Editing a minibinder against anti-CBASS protein 2

The target was anti-CBASS protein 2 from Pseudomonas phage JBD67.

Target sequence: MDNQHRKIAGYRELTQDDIDLMNRVKAVGAELLALQAALAGRLSTDLEVKQAAAKASKLAPEHESSPECVELRRFLAAEPLRWAAIAKTDIQTGVMALVRAIAQPEGC

Starting binder sequence: SLSEEEIEALEELSSLAEQALEADDYEEAEELREEFNDLWFDSSSKVHYYIYSDPDFDKLINEVLEKYRELDR

In silico complex, binder last:
């Protein structure tokens, strides 16, 4: 295999194809984490805006029927920031699991 | 064998993971997580092989991920 080179010494030999696949997984994972970060930032800004709008619309947002209070309650009930945080951890876990699956370590 | 840079990466990844596990402040834990992720993604395939070949390091990584799951909830 003239175009493939073994780069790992000592225990299990990873092929160049294995190394290349690990790197591709990491590149895609990094892009997905960047999108998660952008979404989390947008959602944080959205929350601040909705909280300000609800406060400006009334004195007690949990009891008010203004459109701003209704929207804030909808947003909070959906918990989008919590789901974005869960996604960050799941993406990190999934990328590490894929890399582990390629590496196939020989540890006991 | 690992290069000097790869050994340094393993040592720093371990240190960041231990600090992340011990952090009491959510903001500090998230900063340590970001530093860990940046280094992990920049590390070589040999570093990744050694992480998962070392059962103590593998266990540390899994404990850190479980901590973040609990914080996410």
């Amino acid at each position: 295999m003239d175009n493939q080179h073994r780069k790992i010494a000592g225990y299990r030999e990873l092929t160049q194809d294995d190394i290349d696949l690990m790197n591709r997984v990491k590149a895609v994972g990094a892009e997905l984490l960047a999108l998660q970060a952008a979404l989390a930032g947008r959602l944080s800004t959205d929350l601040e805006v909705k909280q300000a709008a609800a406060k400006a619309s009334k004195l007690a947002p949990e009891h008010e029927s203004s459109p701003e209070c209704v929207e804030l309650r909808r947003f909070l009930a959906a918990e989008p920031l919590r789901w974005a945080a869960i996604a960050k951890t799941d993406i990190q876990t999934g990328v590490m699991a894929l890399v582990r699956a390629i590496a196939q370590p020989e540890g006991c | 064998s690992l290069s000097e840079e790869e050994i340094e990466a393993l040592e720093e990844l371990s240190s960041l993971a231990e600090q992340a596990l011990e952090a009491d402040d959510y903001e500090e834990a998230e900063e340590l997580r970001e530093e860990f992720n940046d280094l992990w993604f920049d590390s070589s395939s040999k570093v990744h092989y050694y992480i998962y070949s070392d059962p103590d390091f593998d266990k540390l990584i899994n404990e850190v991920l479980e901590k973040y799951r609990e914080l996410d909830r």

All structures and binding effects described here were inferred by computation, not measured.

The first candidate carried R33K in helix 2 of the binder. The arginine lay against target K88 and T89 and hydrogen-bonded to T89 and Q92. With lysine swapped in, the design ended up a far weaker predicted binder. K33 kept only the bond to T89, and binder E30 lost its salt bridge to target K88. Since charge was conserved, the site probably depended on arginine's broad guanidinium group, which can reach several partners at once.

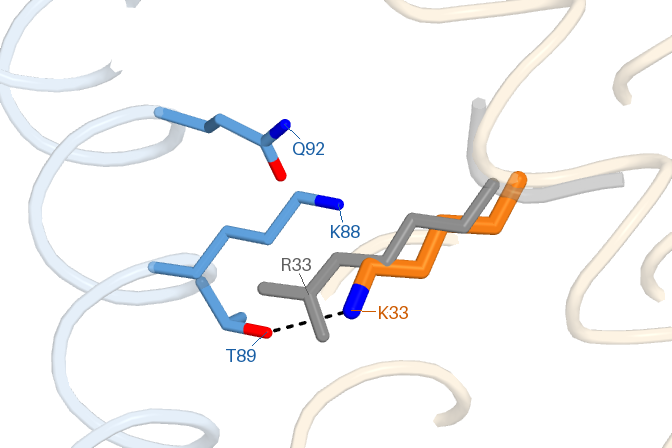
R33K beside target K88, T89 and Q92, with the old side chain in gray, the new one in orange and target residues in blue. Throughout, dashed lines are the polar contacts of just the one model drawn; the discussion ignores those that don't recur across predictions.

The next candidate combined H48L and Y52F in helix 3 with R69K in helix 4. On the target, H48 touched M22, K26 and V99; Y52 touched R100 and P105 and hydrogen-bonded to the M96 backbone; and R69 bonded to T93. The predicted effect on binding was negative. L48 lost M22, F52 exchanged its hydrogen bond for packing on M96 and V99, and K69 only grazed the target. This candidate alone could not show which edit was responsible.

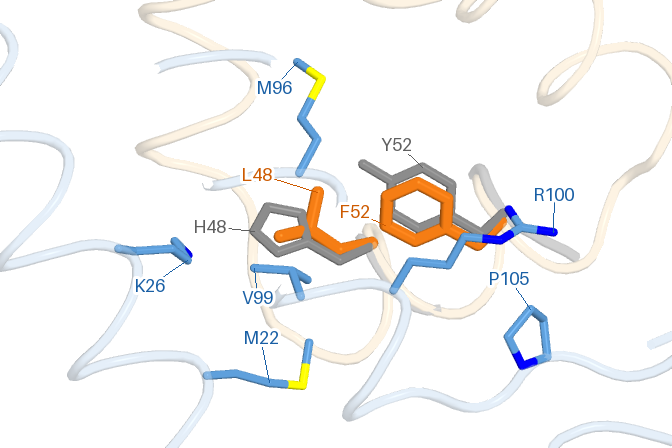
Y52F and H48L with target M22, K26, M96, V99, R100 and P105.

Y52F was then made alone, removing the hydroxyl that bonded to the backbone of target M96. In this variant, modelled recognition of the target improved over the parent sequence, the best design so far, and the edit was kept. F52 retained target R100 and P105 and added packing against M96 and V99. In this background, nonpolar contact apparently outweighed the hydrogen bond. The preceding loss therefore pointed toward H48L, R69K or the combination.

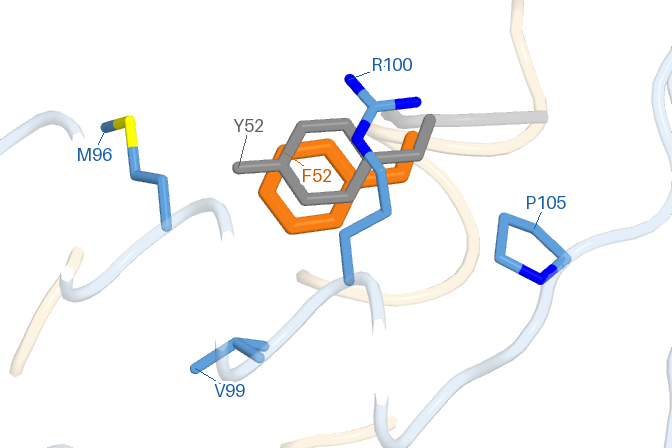
Y52F among target M96, V99, R100 and P105.

D72L replaced a helix 4 aspartate that rested on target A85 and I86 and hydrogen-bonded to T89. Where this edit was made, predicted affinity fell sharply. L72 packed against target I86 and T89 and made a backbone hydrogen bond with R82, but the bond to T89 was gone. A small polar group seemed to suit this spot better than a larger hydrophobic one.

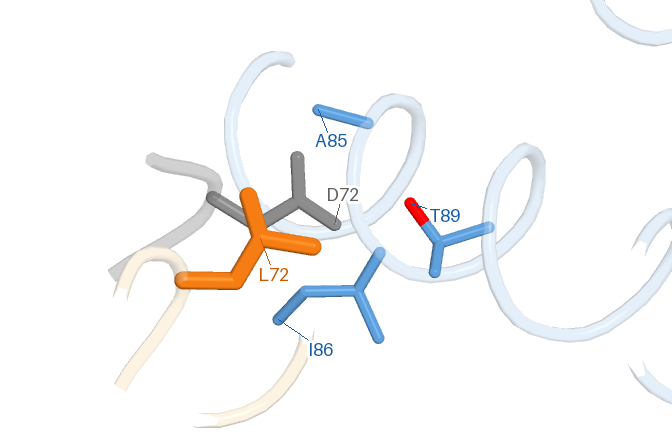
D72L beside target A85, I86 and T89.

R69Y put an aromatic ring in place of the arginine bonded to target T93. The swap left a much weaker binder in the prediction. Y69 found no stable partner, and the binder shifted, bringing its D38 to target K88 and Q92. The rigid ring may have been hard to accommodate where a flexible chain had fitted.

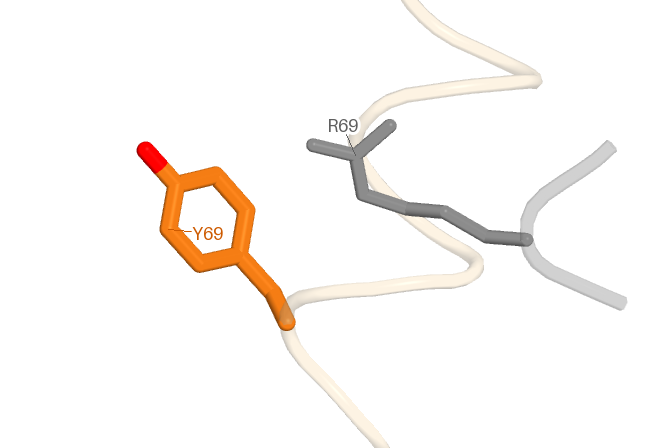
R69Y, with the old binder laid onto the new pose and no target residue near enough to draw.

R73Q changed the binder's terminal residue, which only brushed target R82. The computed effect on binding was neutral, and the parent sequence was retained. Glutamine brushed R82 just as lightly, suggesting that this side chain contributed little.

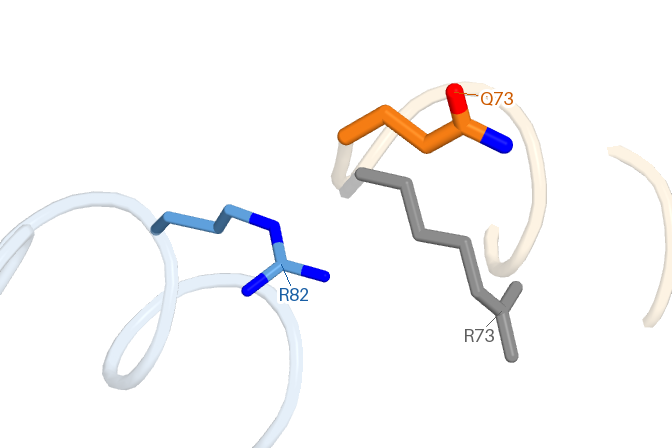
R73Q near target R82.

Y50Q in helix 3 was combined with D56E and L65M in helix 4. In the parent sequence, Y50 touched target I8, D56 had no steady partner, and L65 lay against target Q92. Predicted recognition was slightly improved in this variant, and all three edits were carried forward. Neither Q50 nor E56 held a contact, whereas M65 reached target T89 as well as Q92. Methionine's flexible reach was a plausible explanation, although it was not tested separately.

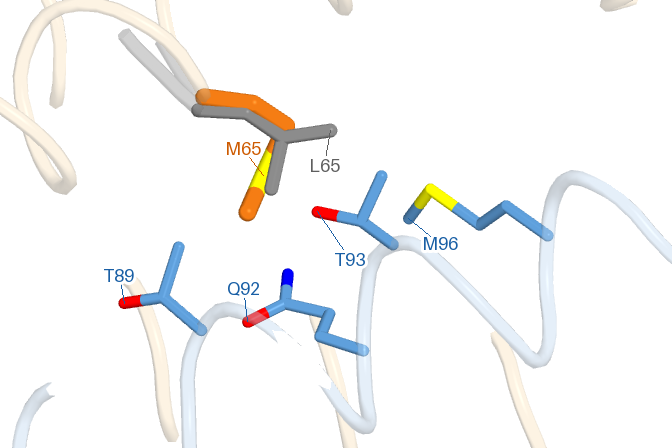
L65M with target T89, Q92, T93 and M96.

R69K was next made alone, again replacing the hydrogen-bond partner of target T93. With this edit, expected affinity was preserved, and the parent sequence kept its arginine. K69 barely reached target T89 and T93, so the bond appeared dispensable. This suggested that tyrosine's shape or lack of charge had been the difficulty in R69Y, and made H48L the likelier liability in the second candidate.

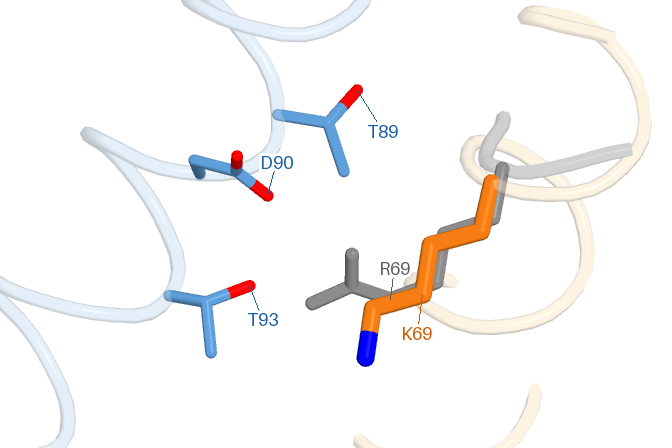
R69K beside target T89, D90 and T93.

Another candidate joined W40F in helix 2 to S45Y and H48L in helix 3. W40 covered target K26, V95, M96 and V99, S45 touched target I19 and M22, and H48 met target K26 and V99. With these swapped in, the design was predicted to bind much like the parent sequence and was not adopted. The smaller F40 only skimmed V95 and M96, Y45 added target L14, and L48 kept both partners. A gain at one position may have masked a loss at another.

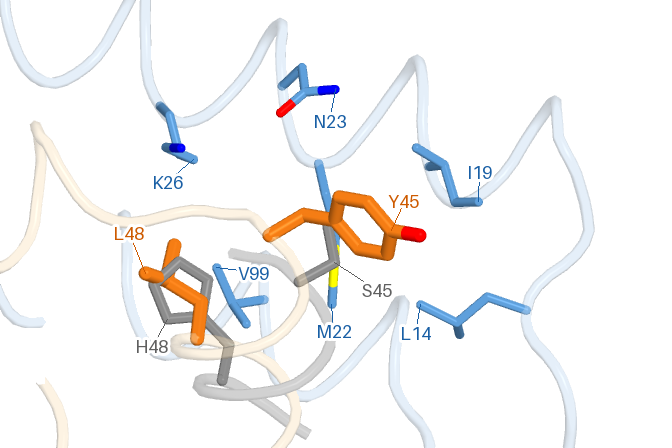
S45Y and H48L with target L14, I19, M22, N23, K26 and V99.

F52Y returned the hydroxyl to the ring that sat against target M96, V99, R100 and P105. Its modelled effect on binding was negative. Y52 held only R100 and P105, without regaining the hydrogen bond to M96. The hydroxyl seemed to cost nonpolar packing while finding no partner of its own.

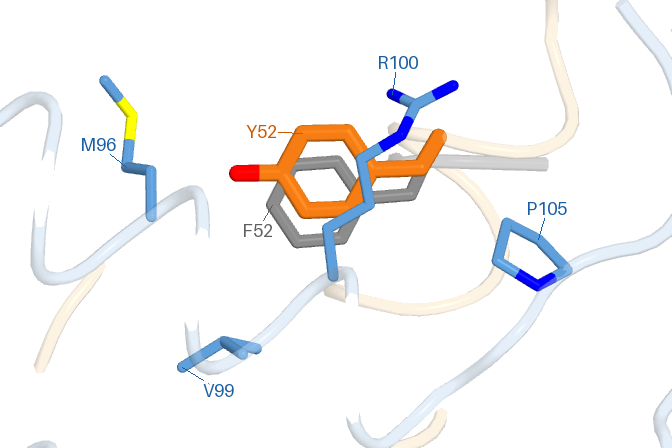
F52Y among target M96, V99, R100 and P105.

S45Y and R69K were then combined with S53I in helix 3. S45 touched target I19 and M22, S53 grazed target P105 and G107, and R69 bonded to target T93. In this variant, computed recognition was far poorer than in the parent sequence. The binder could not be placed reliably on the target, so no contacts could explain the result. S53I was the only edit not already seen in a neutral candidate, which made it a suspect without isolating it.

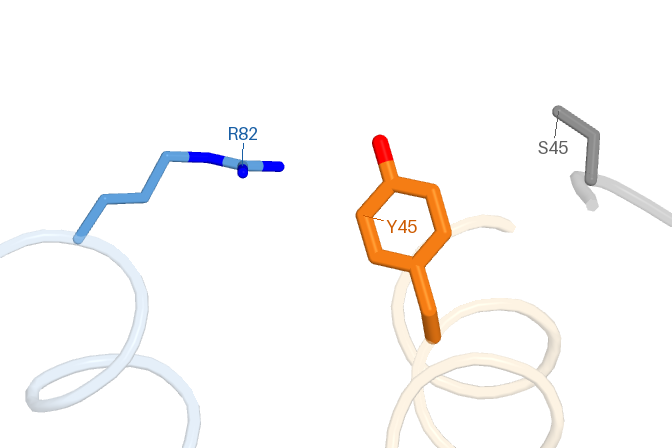
S45Y with target R82, the old binder laid onto the new pose.

S45Y was also tried with S14R in helix 1 and S44D in the loop before helix 3. Of these serines, only S45 had steady contacts, with target I19 and M22. Where the three edits were made, predicted affinity climbed slightly, and this became the parent sequence. Y45 packed against target L14 and I19, D44 lightly touched target K26, and R14 had no lasting contact. Binder F41 also gained a backbone hydrogen bond with K26. Either the ring on a hydrophobic patch or the acid near a lysine could have helped.

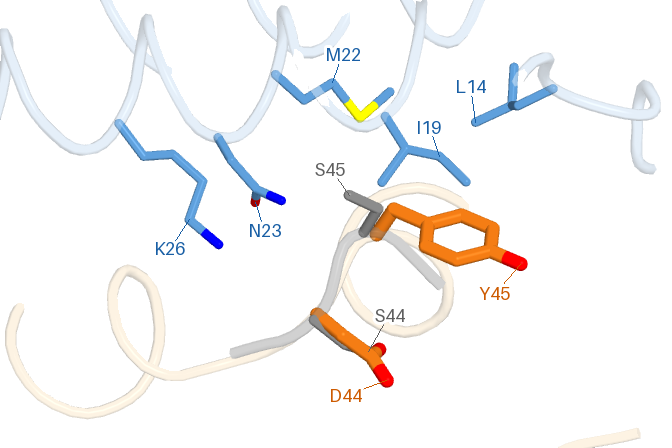
S45Y and S44D with target L14, I19, M22, N23 and K26.

Y45M exchanged the ring lying on target L14 and I19 for a flexible chain. With methionine swapped in, the design ended up binding about like the parent sequence in the model, and tyrosine stayed. M45 touched target I19 and M22, so the patch appeared to accept either side chain, each covering a different part.

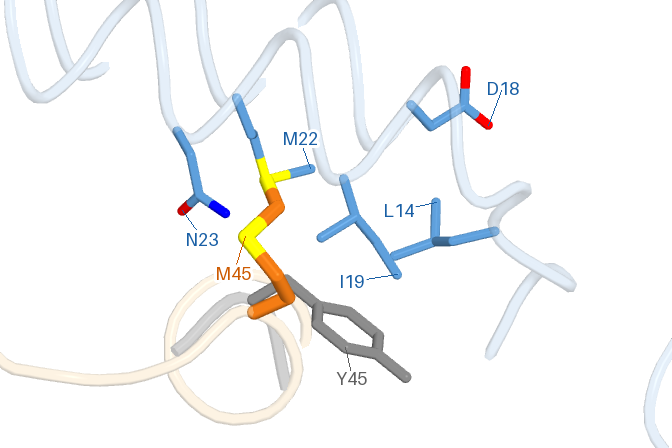
Y45M beside target L14, D18, I19, M22 and N23.

D38K in helix 2 came next, together with S53I and R69K. D38 had no steady partner, and S53 skimmed target P105, E106 and C108. R69 now touched target T89, formed a salt bridge with D90 and bonded to T93. The predicted effect on binding was negative. K38 made no stable contact, I53 packed against P105, and K69 kept only T89. The lost salt bridge or the branched isoleucine may have mattered, though R69K alone had earlier been neutral.

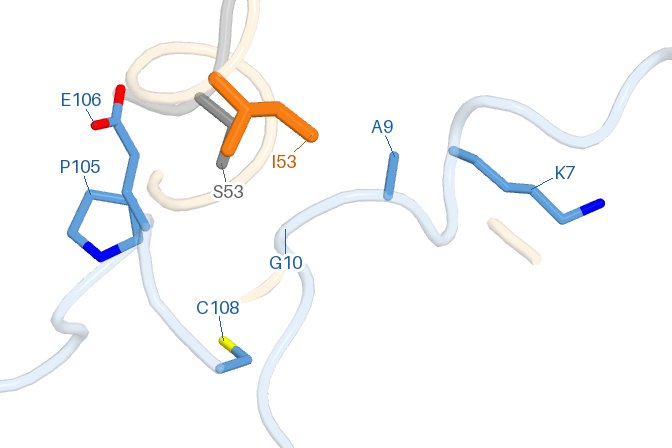
S53I with target K7, A9, G10, P105, E106 and C108.

F52Y was repeated in the newer parent sequence, where F52 still contacted target M96, V99, R100 and P105. In this variant, predicted recognition was about equal to that of the parent sequence, which kept phenylalanine. Y52 again gave up packing on M96 and V99, but this time it bonded to the M96 backbone. Phenylalanine's advantage thus seemed to depend on the surrounding sequence.

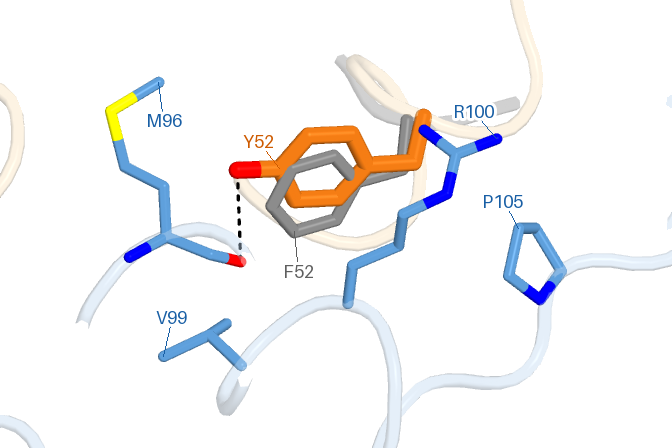
F52Y beside target M96, V99, R100 and P105.

F41Q in helix 2 was combined with H48Y and R69L. F41 nestled among target K26, G29, A30, L33 and V95, H48 touched target K26 and V99, and R69 engaged target T89, D90 and T93. Where these edits were made, computed affinity dropped steeply. Q41 retained only the backbone hydrogen bond with K26, and L69 scarcely reached D90, although Y48 kept its packing and added a bond to K26. Removing the ring from its hydrophobic seat was a likely cause, perhaps compounded by the loss of arginine.

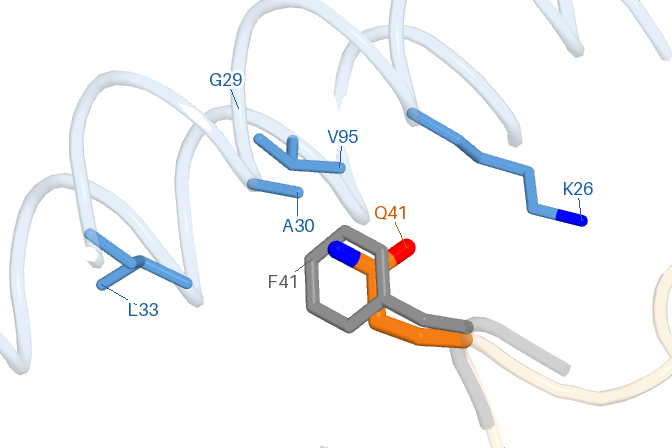
F41Q among target K26, G29, A30, L33 and V95.

H48W and Y49L in helix 3 were joined by D58W in helix 4. H48 lay on target K26 and V99, and D58 formed a salt bridge with target R100. Y49 touched target Y11, R12, A103 and P105 and hydrogen-bonded to the G10 and R12 backbone. Swapping in all three gave a weaker predicted binder. W48 added target V95, L49 met target I8, Y11, L14, M22 and A103, and W58 rested on target M96 and R100. The new packing apparently did not repay the lost polar bonds, and binder W40 also lost contact with K26 and V99.

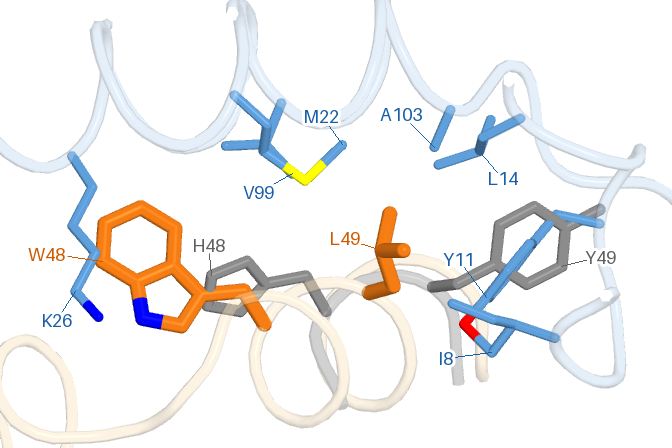
Y49L and H48W with target I8, Y11, L14, M22, K26, V99 and A103.

R33K was revisited alongside H48L and S53I. R33 engaged target K88, T89 and Q92, H48 touched target K26 and V99, and S53 grazed the target's C-terminal loop. The modelled effect on binding was strongly negative. K33 again kept only its bond to T89, L48 lost V99, and I53 packed against target G10 and P105. R33K had caused a large loss alone and probably accounted for much of this one.

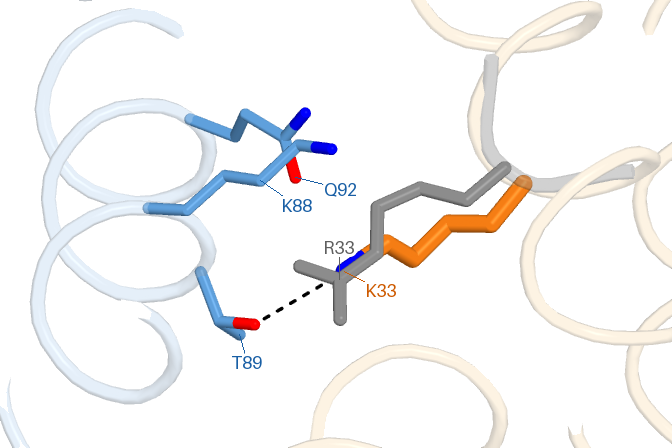
R33K beside target K88, T89 and Q92.

The best design overall came from the twelfth candidate and carried S14R, S44D, S45Y, Y50Q, Y52F, D56E and L65M. It was predicted to bind far better than the starting design, with a confidently modelled interface.

Final binder sequence: SLSEEEIEALEELRSLAEQALEADDYEEAEELREEFNDLWFDSDYKVHYQIFSDPEFDKLINEVMEKYRELDR

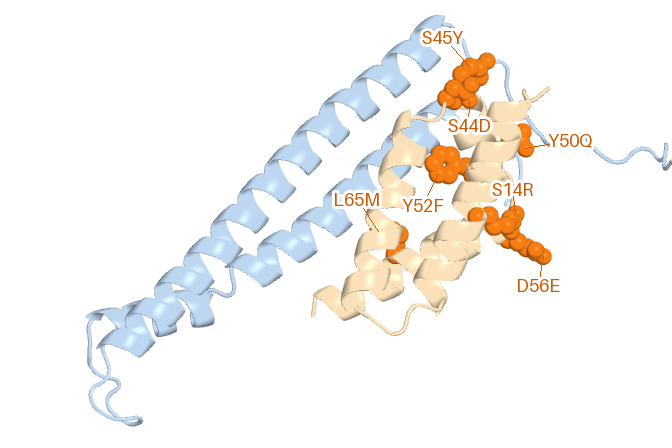
The whole final complex, with the target in pale blue, the binder in pale orange and side chains that differ from the start as orange spheres.

The predictions favored a binder with an aromatic center: W40 and F41 against the target surface around K26, L33, V95 and M96, and F52 over target M96, V99, R100 and P105. Phenylalanine matched or surpassed tyrosine at binder position 52, while tyrosine and methionine served equally at 45, near target I19. Around this center, the favored design kept specific polar pairings: binder R33 with target T89 and Q92, binder D72 with target T89, binder Y49 with the target backbone at G10 and R12, and binder D58 with target R100. Binder position 69 suited a flexible, positively charged side chain, with M65 packing nearby.

The clearest edits to avoid were R33K, R69Y and D72L, each predicted to be very costly alone. F41Q, Y49L, D58W and S53I appeared only in combinations with weaker predicted binding, and no candidate replacing H48 improved, so these were less certain warnings. Overall, the predictions favored extending nonpolar contact while keeping the surrounding polar pairings intact.